# Tuning an antibody Fv against a WGR domain-containing protein

The target is a WGR domain-containing protein with this sequence: MTSRMIGDFRVRCSVAQEDEQGYRVQIWTRRVGGTAPEKCWTVPGQAPFSSLHEAEQESRQLFQGINGVRFNGEPEFAHASA

The starting Fv, numbered sequentially along each chain, is: VH: QITLKESGPTLVKPTQTLTLTCTVSGFSVSDVAVNWIRQPPGKALEWLGVIFVSDRKYYNAAFMSRLTITKDNSKNQVVLTMNNMDPVDTATYYCARDDTESSGNVIDYWGQGTLVTVSS VL: DIQMTQSPSSLSASVGDRVTITCKASQDVRNDLAWYQQKPGKAPKLLIYDATNRHTGVPDRFSGSGYGTDFTFTISSLQPEDIATYFCQQYNDVPLTFGQGTKLEIK

The predicted pose of the binder on its target:
């Protein structure tokens, strides 16, 4: 998974294994400059995936869906109607 | 040692333009964001704006129409320009840099400040 | 704009006392909150960032807690050199906004 610039932030998604509970998608944002650390964001209410491949598929979809980053680094999505 | 120093006029007449220069050392303005903040006498601090490494700027909407922040990486300087000064703009003006331990816009190193008085 | 309201506006305490100052945000700022110390005629000094983290070199007697809208700053055992004004600042969204400050005096 690659990274891309959105505004002043570099954004990437990753899949992390949460112990034995499965896989969780993480969104990382970092304001470009200095030595500021990355900030990690999770999707509220999203249960871990039992399959790495499902988590990687979700990771790719989330990455493509990010169209903004708030001042505090929180990713924003172009939300399609449910 | 990280330092920031504000320089410019200490007395400005109403309607004039204020220009303050922040000269920094111990870090590069090409690596860390710099903020401008002011403190009117006896009042709370007011954030004016920030210039990021990318030259992206955010201004406090209350001042946006008359406020400009620019920087010169080769001189290691950040410049504040504020048009149409009024006596209510009398304050100590600070430049300050973002903290590098936080992932947010926490300000950790401040200049000593310069008092700007706006009066006839 | 996010309003930051501190309590109390001033207090007086003895050396060795536990001092507590609160800060309320008008909307959720998560942990995007800092605490500063400002002595008369001096620039502010960062003490606490991300609501709970001490900045480098800050003594252990200073601490912060809270998340969302309600935040607390504590000095566990007041020292004479702690005479200052303390204020909070949110950095969740622009404009960055500051509390009005709490003036701390030693009895």
């Amino acid at each position: 998974m690659t990274s891309r610039m959105i505004g002043d932030f570099r954004v990437r998604c990753s899949v992390a294994q949460e112990d034995e509970q499965g896989y969780r998608v993480q969104i990382w944002t970092r304001r470009v400059g200095g030595t500021a650390p990355e900030k990690c964001w999770t999707v509220p209410g999203q249960a871990p995936f039992s399959s790495l491949h499902e988590a990687e598929q979700e990771s790719r979809q989330l990455f493509q869906g990010i169209n903004g980053v708030r001042f505090n680094g929180e990713p924003e999505f172009a939300h399609a109607s449910a | 040692q990280i330092t920031l120093k504000e320089s410019g006029p200490t007395l400005v007449k109403p309607t004039q333009t204020l220009t303050l220069t922040c000269t920094v050392s111990g870090f590069s303005v090409s690596d860390v964001a710099v903020n401008w903040i002011r403190q009117p006498p006896g009042k709370a601090l007011e954030w004016l704006g920030v210039i990021f490494v990318s030259d992206r700027k955010y201004y406090n909407a209350a001042f946006m129409s008359r406020l400009t922040i620019t920087k010169d990486n080769s001189k290691n300087q950040v410049v504040l320009t504020m048009n149409n000064m009024d006596p209510v703009d009398t304050a100590t003006y600070y430049c300050a840099r973002d903290d590098t331990e936080s992932s947010g816009n926490v300000i950790d190193y401040w200049g000593q400040g310069t008092l700007v008085t706006v009066s006839s | 704009d996010i309003q930051m309201t501190q309590s109390p506006s001033s207090l007086s305490a003895s050396v060795g006392d536990r001092v507590t100052i609160t800060c309320k945000a008008s909307q959720d700022v998560r942990n995007d909150l800092a605490w500063y110390q400002q002595k008369p005629g001096k620039a502010p000094k960062l003490l606490i960032y991300d609501a709970t983290n001490r900045h480098t070199g800050v003594p252990d007697r200073f601490s912060g807690s809270g998340y969302g809208t309600d935040f607390t700053f504590t000095i566990s055992s007041l020292q004479p050199e702690d005479i200052a004004t303390y204020f909070c600042q949110q950095y969740n969204d622009v404009p960055l906004t500051f509390g009005q400050g709490t003036k701390l005096e030693i009895k």

Every structure and every effect on binding described here comes from a model's prediction of the complex, and none is measured.

## CDR-H3 and the light-chain loops around target K39, R70 and F71

Round 1 combines heavy-chain S103→R with light-chain Y91→L, and the pair ranks worse than the starting design. That design remains the template, the best so far, on which each new round builds. In CDR-H3, S103 rests against target K39, and the longer arginine also reaches target P37. Position 91 in CDR-L3 only grazes target F71 and N72 with either side chain. Elsewhere, heavy-chain F52 gains contact with target D8, and heavy-chain V53 leaves target G33. Putting a positive charge beside a lysine may be costly, but this round cannot separate the two mutations.

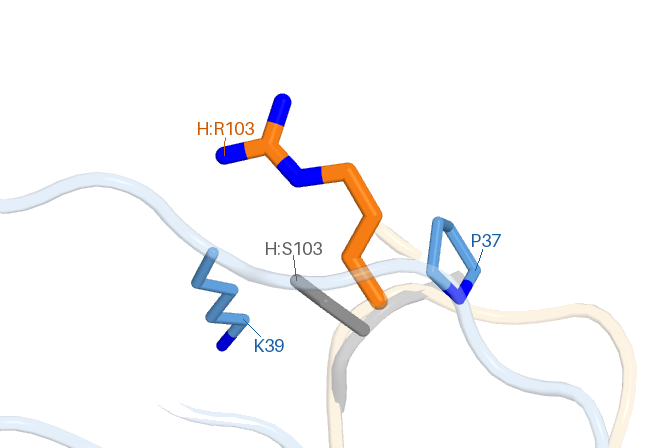
Heavy-chain S103→R beside target P37 and K39, with the old side chain in gray, the new one in orange and the target residues in blue. In every panel, a dashed line is a polar contact in that particular model; the text counts only contacts that most of the models share.

In round 2, light-chain D93→Y is expected to reduce affinity. This CDR-L3 aspartate forms a salt bridge with target R70. Tyrosine lies against the same arginine but offers no opposite charge, and a new backbone hydrogen bond between light-chain N92 and target R70 apparently does not make up the difference.

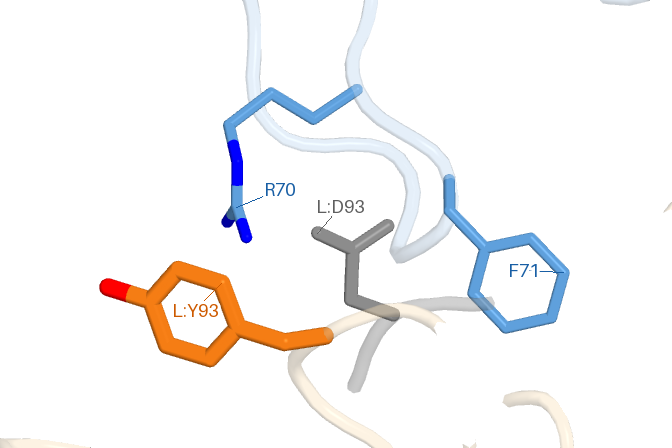
Light-chain D93→Y with target R70 and F71.

Round 3, light-chain V94→L, underperforms in silico. Both valine and leucine sit against target F71, an aromatic ring also surrounded by light-chain L96 and heavy-chain F52, Y58 and N105. No contact is lost, so the cause is uncertain, though the longer leucine may fit less well in this crowded spot.

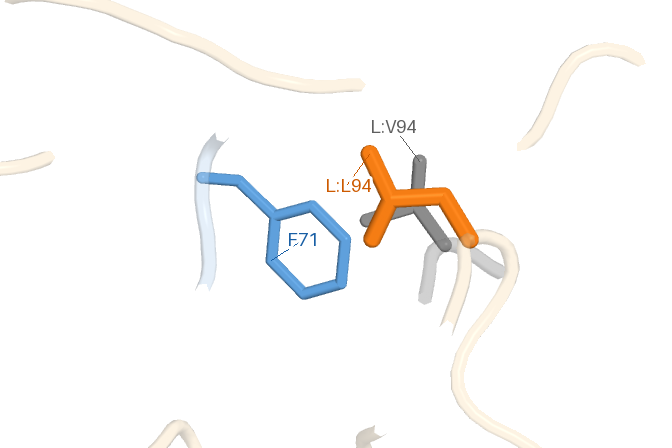
Light-chain V94→L at target F71, with the old binder laid onto the new pose.

Round 4 makes light-chain D32→P/Y91→A, which is predicted to destabilize the complex severely. In the template, D32 of CDR-L1 forms a salt bridge with target K39 and a hydrogen bond with target N72, while Y91 hardly engages the target. The mutant cannot be placed on the target with confidence, so its contacts are unknown. Proline removes the charge and restricts the loop backbone, making it a plausible culprit, but the alanine may contribute too.

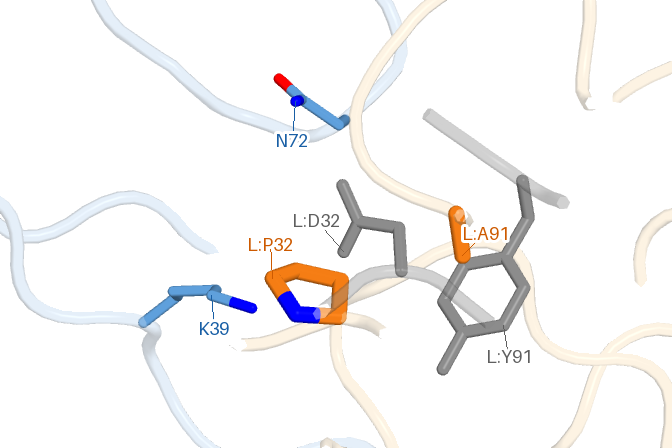
Light-chain D32→P/Y91→A with target K39 and N72.

## The heavy chain along the target's G33–P37 loop

Heavy-chain T100→V, in round 5, ranks about level with the template and is not kept. Either residue at this CDR-H3 position only brushes target T35, A36 and P37. Valine is close to threonine in shape but has a methyl in place of the hydroxyl, which suggests that the hydroxyl contributes little here.

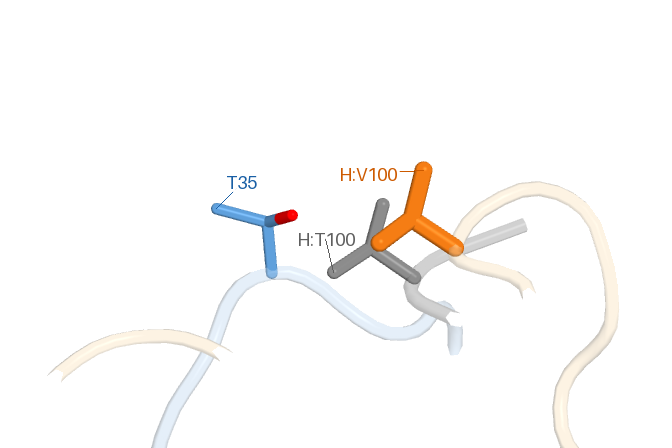
Heavy-chain T100→V beside target T35.

Round 6 tries heavy-chain V53→K, which is computed to be unfavorable. The CDR-H2 valine lies against target G33, and so does the lysine, so the contacts alone do not explain the result. Glycine presents little but backbone, and a compact nonpolar neighbor may suit it better than a flexible charged one with no salt bridge to make.

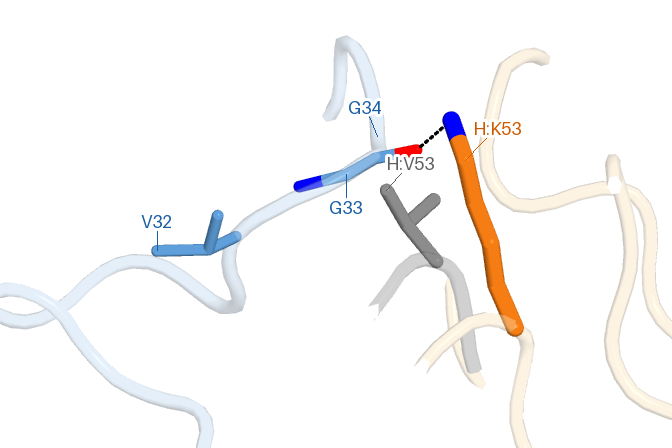
Heavy-chain V53→K alongside target V32, G33 and G34.

## CDR-L1 and the residues surrounding target F71

In round 7, light-chain R30→H leaves predicted affinity essentially unchanged. The CDR-L1 arginine leans on target W41 and forms a salt bridge with target E74. Histidine makes only glancing contact with target W41, N72 and E74, while heavy-chain T100 picks up a backbone hydrogen bond to target T35. That bond might offset the loss, or the arginine's contacts might simply be worth little.

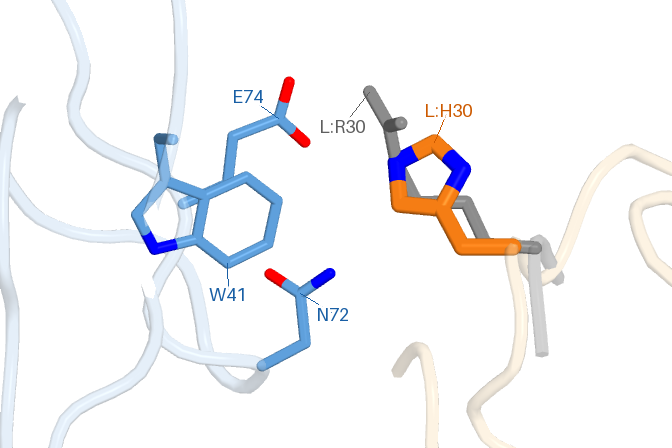
Light-chain R30→H near target W41, N72 and E74.

Round 8 tests light-chain R30→I, which is also neutral in silico, so the template keeps its arginine. Isoleucine gives up the contacts with target W41 and E74 and merely skims target N72. No compensating bond appears this time, which supports the idea that R30 adds little in this pose. A salt bridge can be worth less than it looks, since both charges must shed some water to form it.

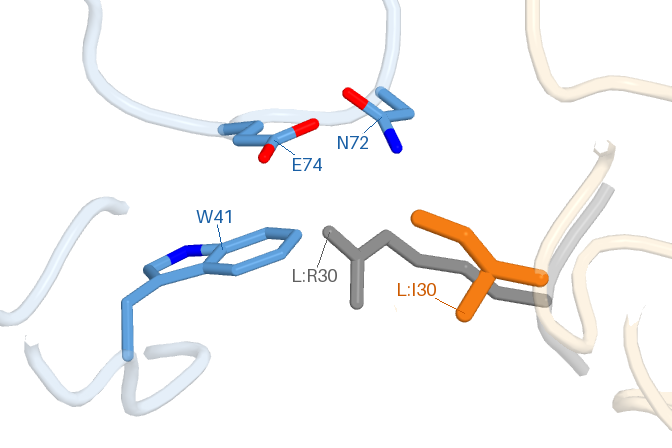
Light-chain R30→I near target W41, N72 and E74.

Light-chain V94→W, the mutation in round 9, ranks far worse. The valine fits against target F71, whereas the tryptophan variant yields no reliable binding pose. Read together with leucine, this suggests a size limit at position 94: a somewhat larger side chain does harm, and a much larger one does much more.

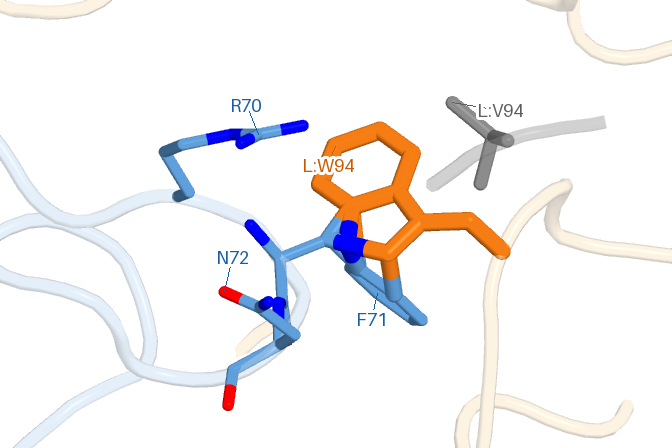
Light-chain V94→W with target R70, F71 and N72.

Round 10 introduces light-chain D32→N and is expected to reduce affinity. Asparagine keeps roughly the shape of aspartate without its charge. The salt bridge to target K39 dwindles to a faint contact, and the hydrogen bond to target N72 disappears. Light-chain N92 switches its hydrogen bond from target R70 to N72. In the heavy chain, F52 meets target D8, T100 bonds to the backbone of target T35, and V53 leaves target G33. Despite these rearrangements, the simplest reading, which also fits round 4, is that position 32 needs its negative charge.

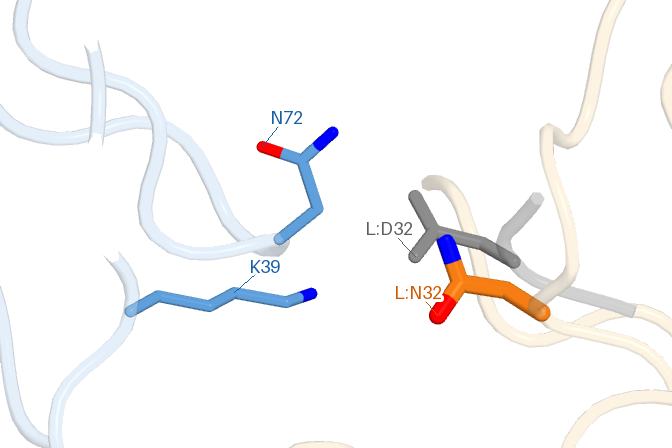
Light-chain D32→N facing target K39 and N72.

In round 11, heavy-chain R56→K makes no appreciable difference to the ranking and is not adopted. At this CDR-H2 position, arginine and lysine both lie against target D8. Each brings a long, positively charged side chain to the aspartate, which may be why they appear interchangeable.

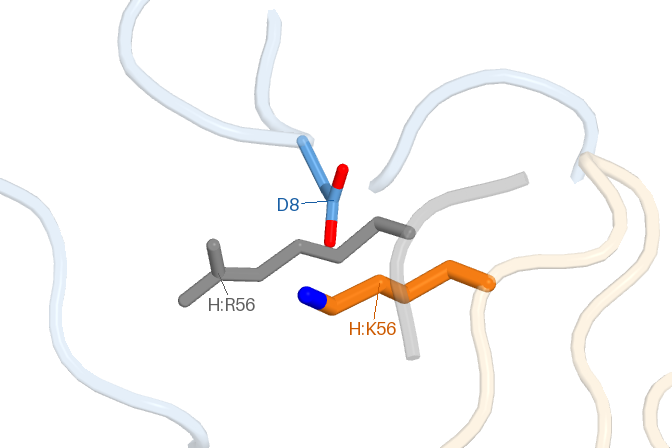
Heavy-chain R56→K next to target D8.

Round 12, heavy-chain Y58→V, is predicted to destabilize the complex. The CDR-H2 tyrosine presses against target F71, but valine makes no lasting contact with the target. Heavy-chain F52 gains target D8, heavy-chain T100 gains contact with target G34 and a backbone hydrogen bond to T35, and heavy-chain V53 loses target G33. The gains seem not to replace a ring large enough to reach F71.

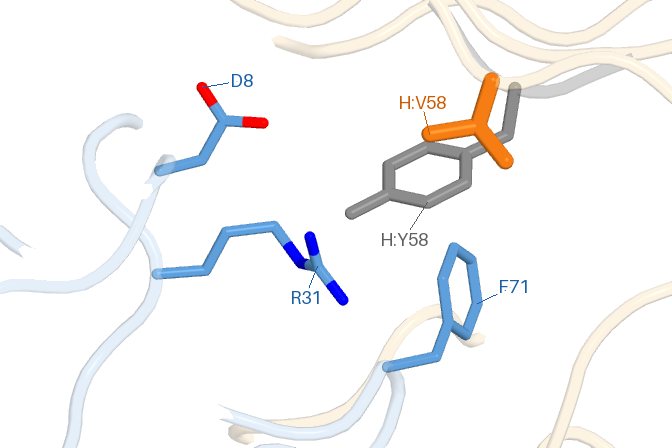
Heavy-chain Y58→V with target D8, R31 and F71.

Round 13 makes light-chain Y91→G, which outperforms the template in silico and takes its place. Tyrosine only grazes target F71 and N72, and glycine only grazes F71, but the whole pose shifts. Heavy-chain D98 forms a salt bridge with target R31, while target D8 gains contact with heavy-chain F52 and a backbone hydrogen bond with heavy-chain S54. In exchange, heavy-chain V53 leaves target G33, light-chain R30 loses its salt bridge to target E74, and light-chain D32 loses its hydrogen bond to target N72.

Removing a bulky ring that contributes little directly may let the Fv settle into a better orientation. Leucine and alanine at position 91 appear only alongside other mutations, so it is unclear whether small size or glycine's flexible backbone matters more.

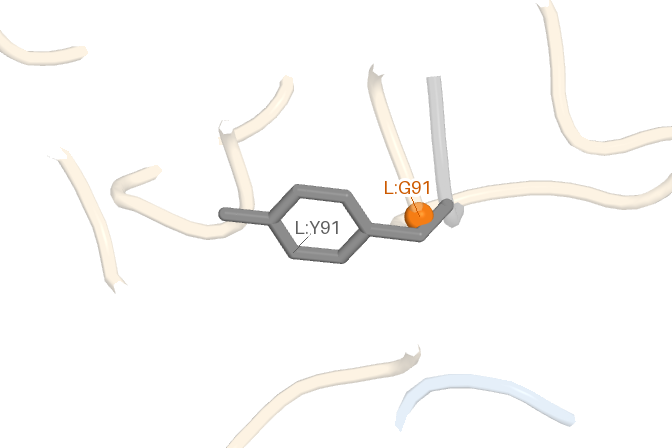
Light-chain Y91→G, with no target residue close enough to be drawn.

## CDR-H1, CDR-L1 and CDR-H3 along target G33–W41

Round 14 adds heavy-chain D31→Y and light-chain R30→F to the new template, and the combination is computed to be unfavorable. In this pose, position 31 of CDR-H1 has only slight contact with target G33, as either aspartate or tyrosine. Light-chain R30 now donates a hydrogen bond to the backbone of target C40 while leaning on W41. Phenylalanine keeps the W41 contact but cannot make that bond, and heavy-chain S103 also loses contact with target P37. Either mutation could be responsible, and the earlier tolerance at position 30 need not hold in the shifted pose.

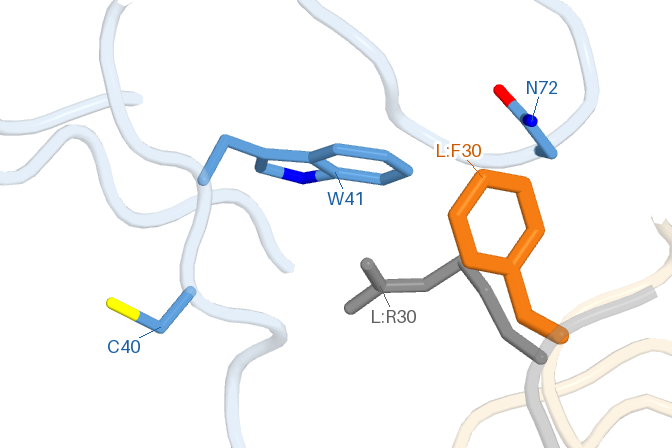
Light-chain R30→F with target C40, W41 and N72.

In round 15, heavy-chain T100→P/S103→N is expected to enhance affinity, and both mutations enter the template. By now T100 makes backbone-to-backbone hydrogen bonds with target T35 and A36. Proline preserves these and adds further backbone bonding to T35. Where S103 simply rests on target P37 and K39, asparagine hydrogen-bonds to the P37 backbone, makes a backbone hydrogen bond to K39 and stays against that lysine.

Elsewhere, light-chain D93 regains its salt bridge with target R70, while the contacts that heavy-chain F52, S54 and D98 acquired in round 13 disappear. Proline may hold CDR-H3 in a shape that matches the target loop, and the asparagine amide is well suited to exposed backbone. Neither mutation is tested alone, so the credit belongs to the pair.

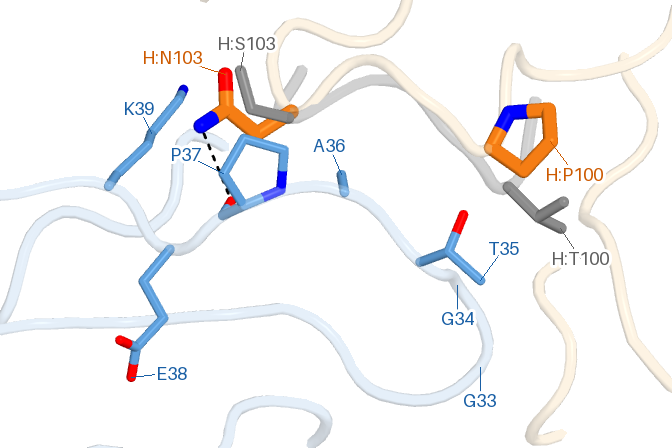
Heavy-chain T100→P/S103→N along target residues G33 through K39.

Heavy-chain S102→R, in round 16, is predicted to destabilize the complex sharply. Serine and arginine alike scarcely reach target A36, but their CDR-H3 neighbors change: P100 loses its added bond to target T35, and N103 loses its bond to the target P37 backbone. Heavy-chain F52 regains target D8, and target R31 gains a salt bridge with heavy-chain D98 and a hydrogen bond with heavy-chain N105, yet these do not rescue the design. A large charged residue here may disturb how CDR-H3 lies along the target.

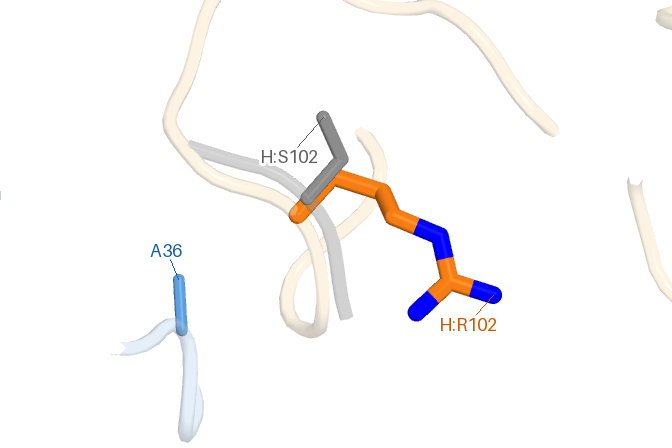
Heavy-chain S102→R beside target A36.

Round 17, heavy-chain V32→Q, ranks about the same as the template, which keeps its valine. This CDR-H1 position makes only marginal contact with target G33 before and after. The glutamine amide finds no new partner on the target, consistent with the neutral result.

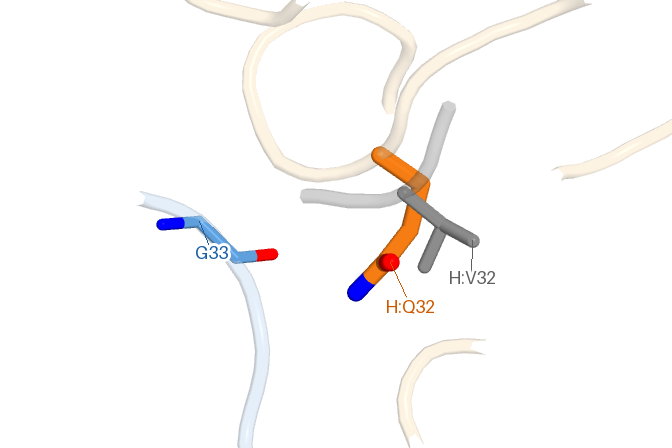
Heavy-chain V32→Q near target G33.

Round 18 makes heavy-chain V106→A, which ranks better and is carried forward. Neither side chain at this CDR-H3 position has a persistent contact with the target. The only change at the interface is that heavy-chain P100 loses its added bond to target T35, so the contacts do not explain the gain. A smaller residue may ease packing within the antibody, but that is conjecture. Because the same bond is lost in round 16, its loss alone is unlikely to explain that round's large drop.

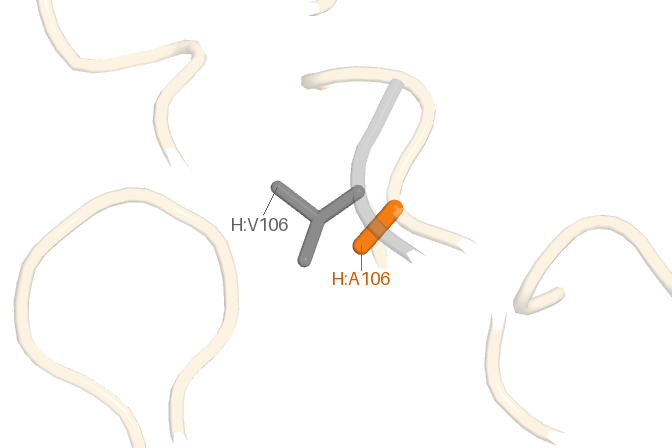
Heavy-chain V106→A, with no target residue near enough to be drawn.

## The interface as a whole

The best design carries heavy-chain T100→P/S103→N/V106→A and light-chain Y91→G. It ranks far better than the starting design, and its interface is predicted with confidence.

Its sequence is: VH: QITLKESGPTLVKPTQTLTLTCTVSGFSVSDVAVNWIRQPPGKALEWLGVIFVSDRKYYNAAFMSRLTITKDNSKNQVVLTMNNMDPVDTATYYCARDDPESNGNAIDYWGQGTLVTVSS VL: DIQMTQSPSSLSASVGDRVTITCKASQDVRNDLAWYQQKPGKAPKLLIYDATNRHTGVPDRFSGSGYGTDFTFTISSLQPEDIATYFCQQGNDVPLTFGQGTKLEIK

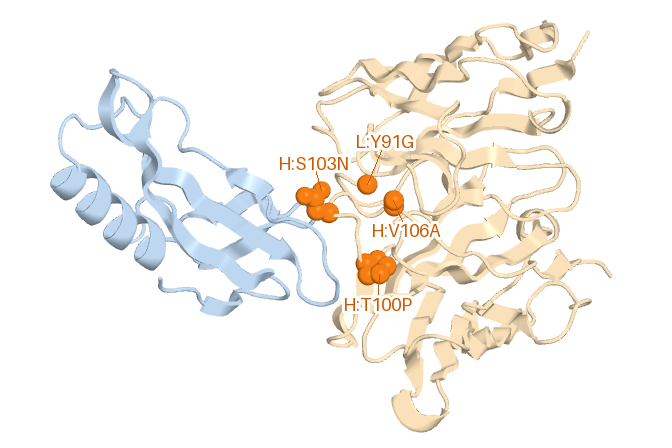
The whole final complex, with the target in pale blue, the binder in pale orange and the side chains that differ from the start as orange spheres.

The predictions favor a binder that encloses target F71 with heavy-chain F52, Y58 and N105 and light-chain V94 and L96. Size appears to matter in both directions: heavy-chain position 58 prefers its aromatic ring to valine, while light-chain position 94 prefers valine to leucine or tryptophan. Small residues are also favored at two sites with little or no target contact, glycine at light-chain 91 and alanine at heavy-chain 106.

Around that core, the predictions favor a negative charge at light-chain 32 facing target K39, and a CDR-H3 that hydrogen-bonds along target T35–K39 through proline at 100 and asparagine at 103. Heavy-chain S54 and a basic residue at 56 meet target D8, light-chain N92 bonds to target N72, and light-chain R30 reaches target C40 and W41. Aspartate is preferred to tyrosine at light-chain 93 in the starting pose, although its salt bridge is not among the final contacts.

The changes to avoid, by these predictions, are adding bulk at light-chain 94, removing the ring at heavy-chain 58, neutralizing light-chain D32 or D93, and placing long positive side chains at heavy-chain 53, 102 and possibly 103.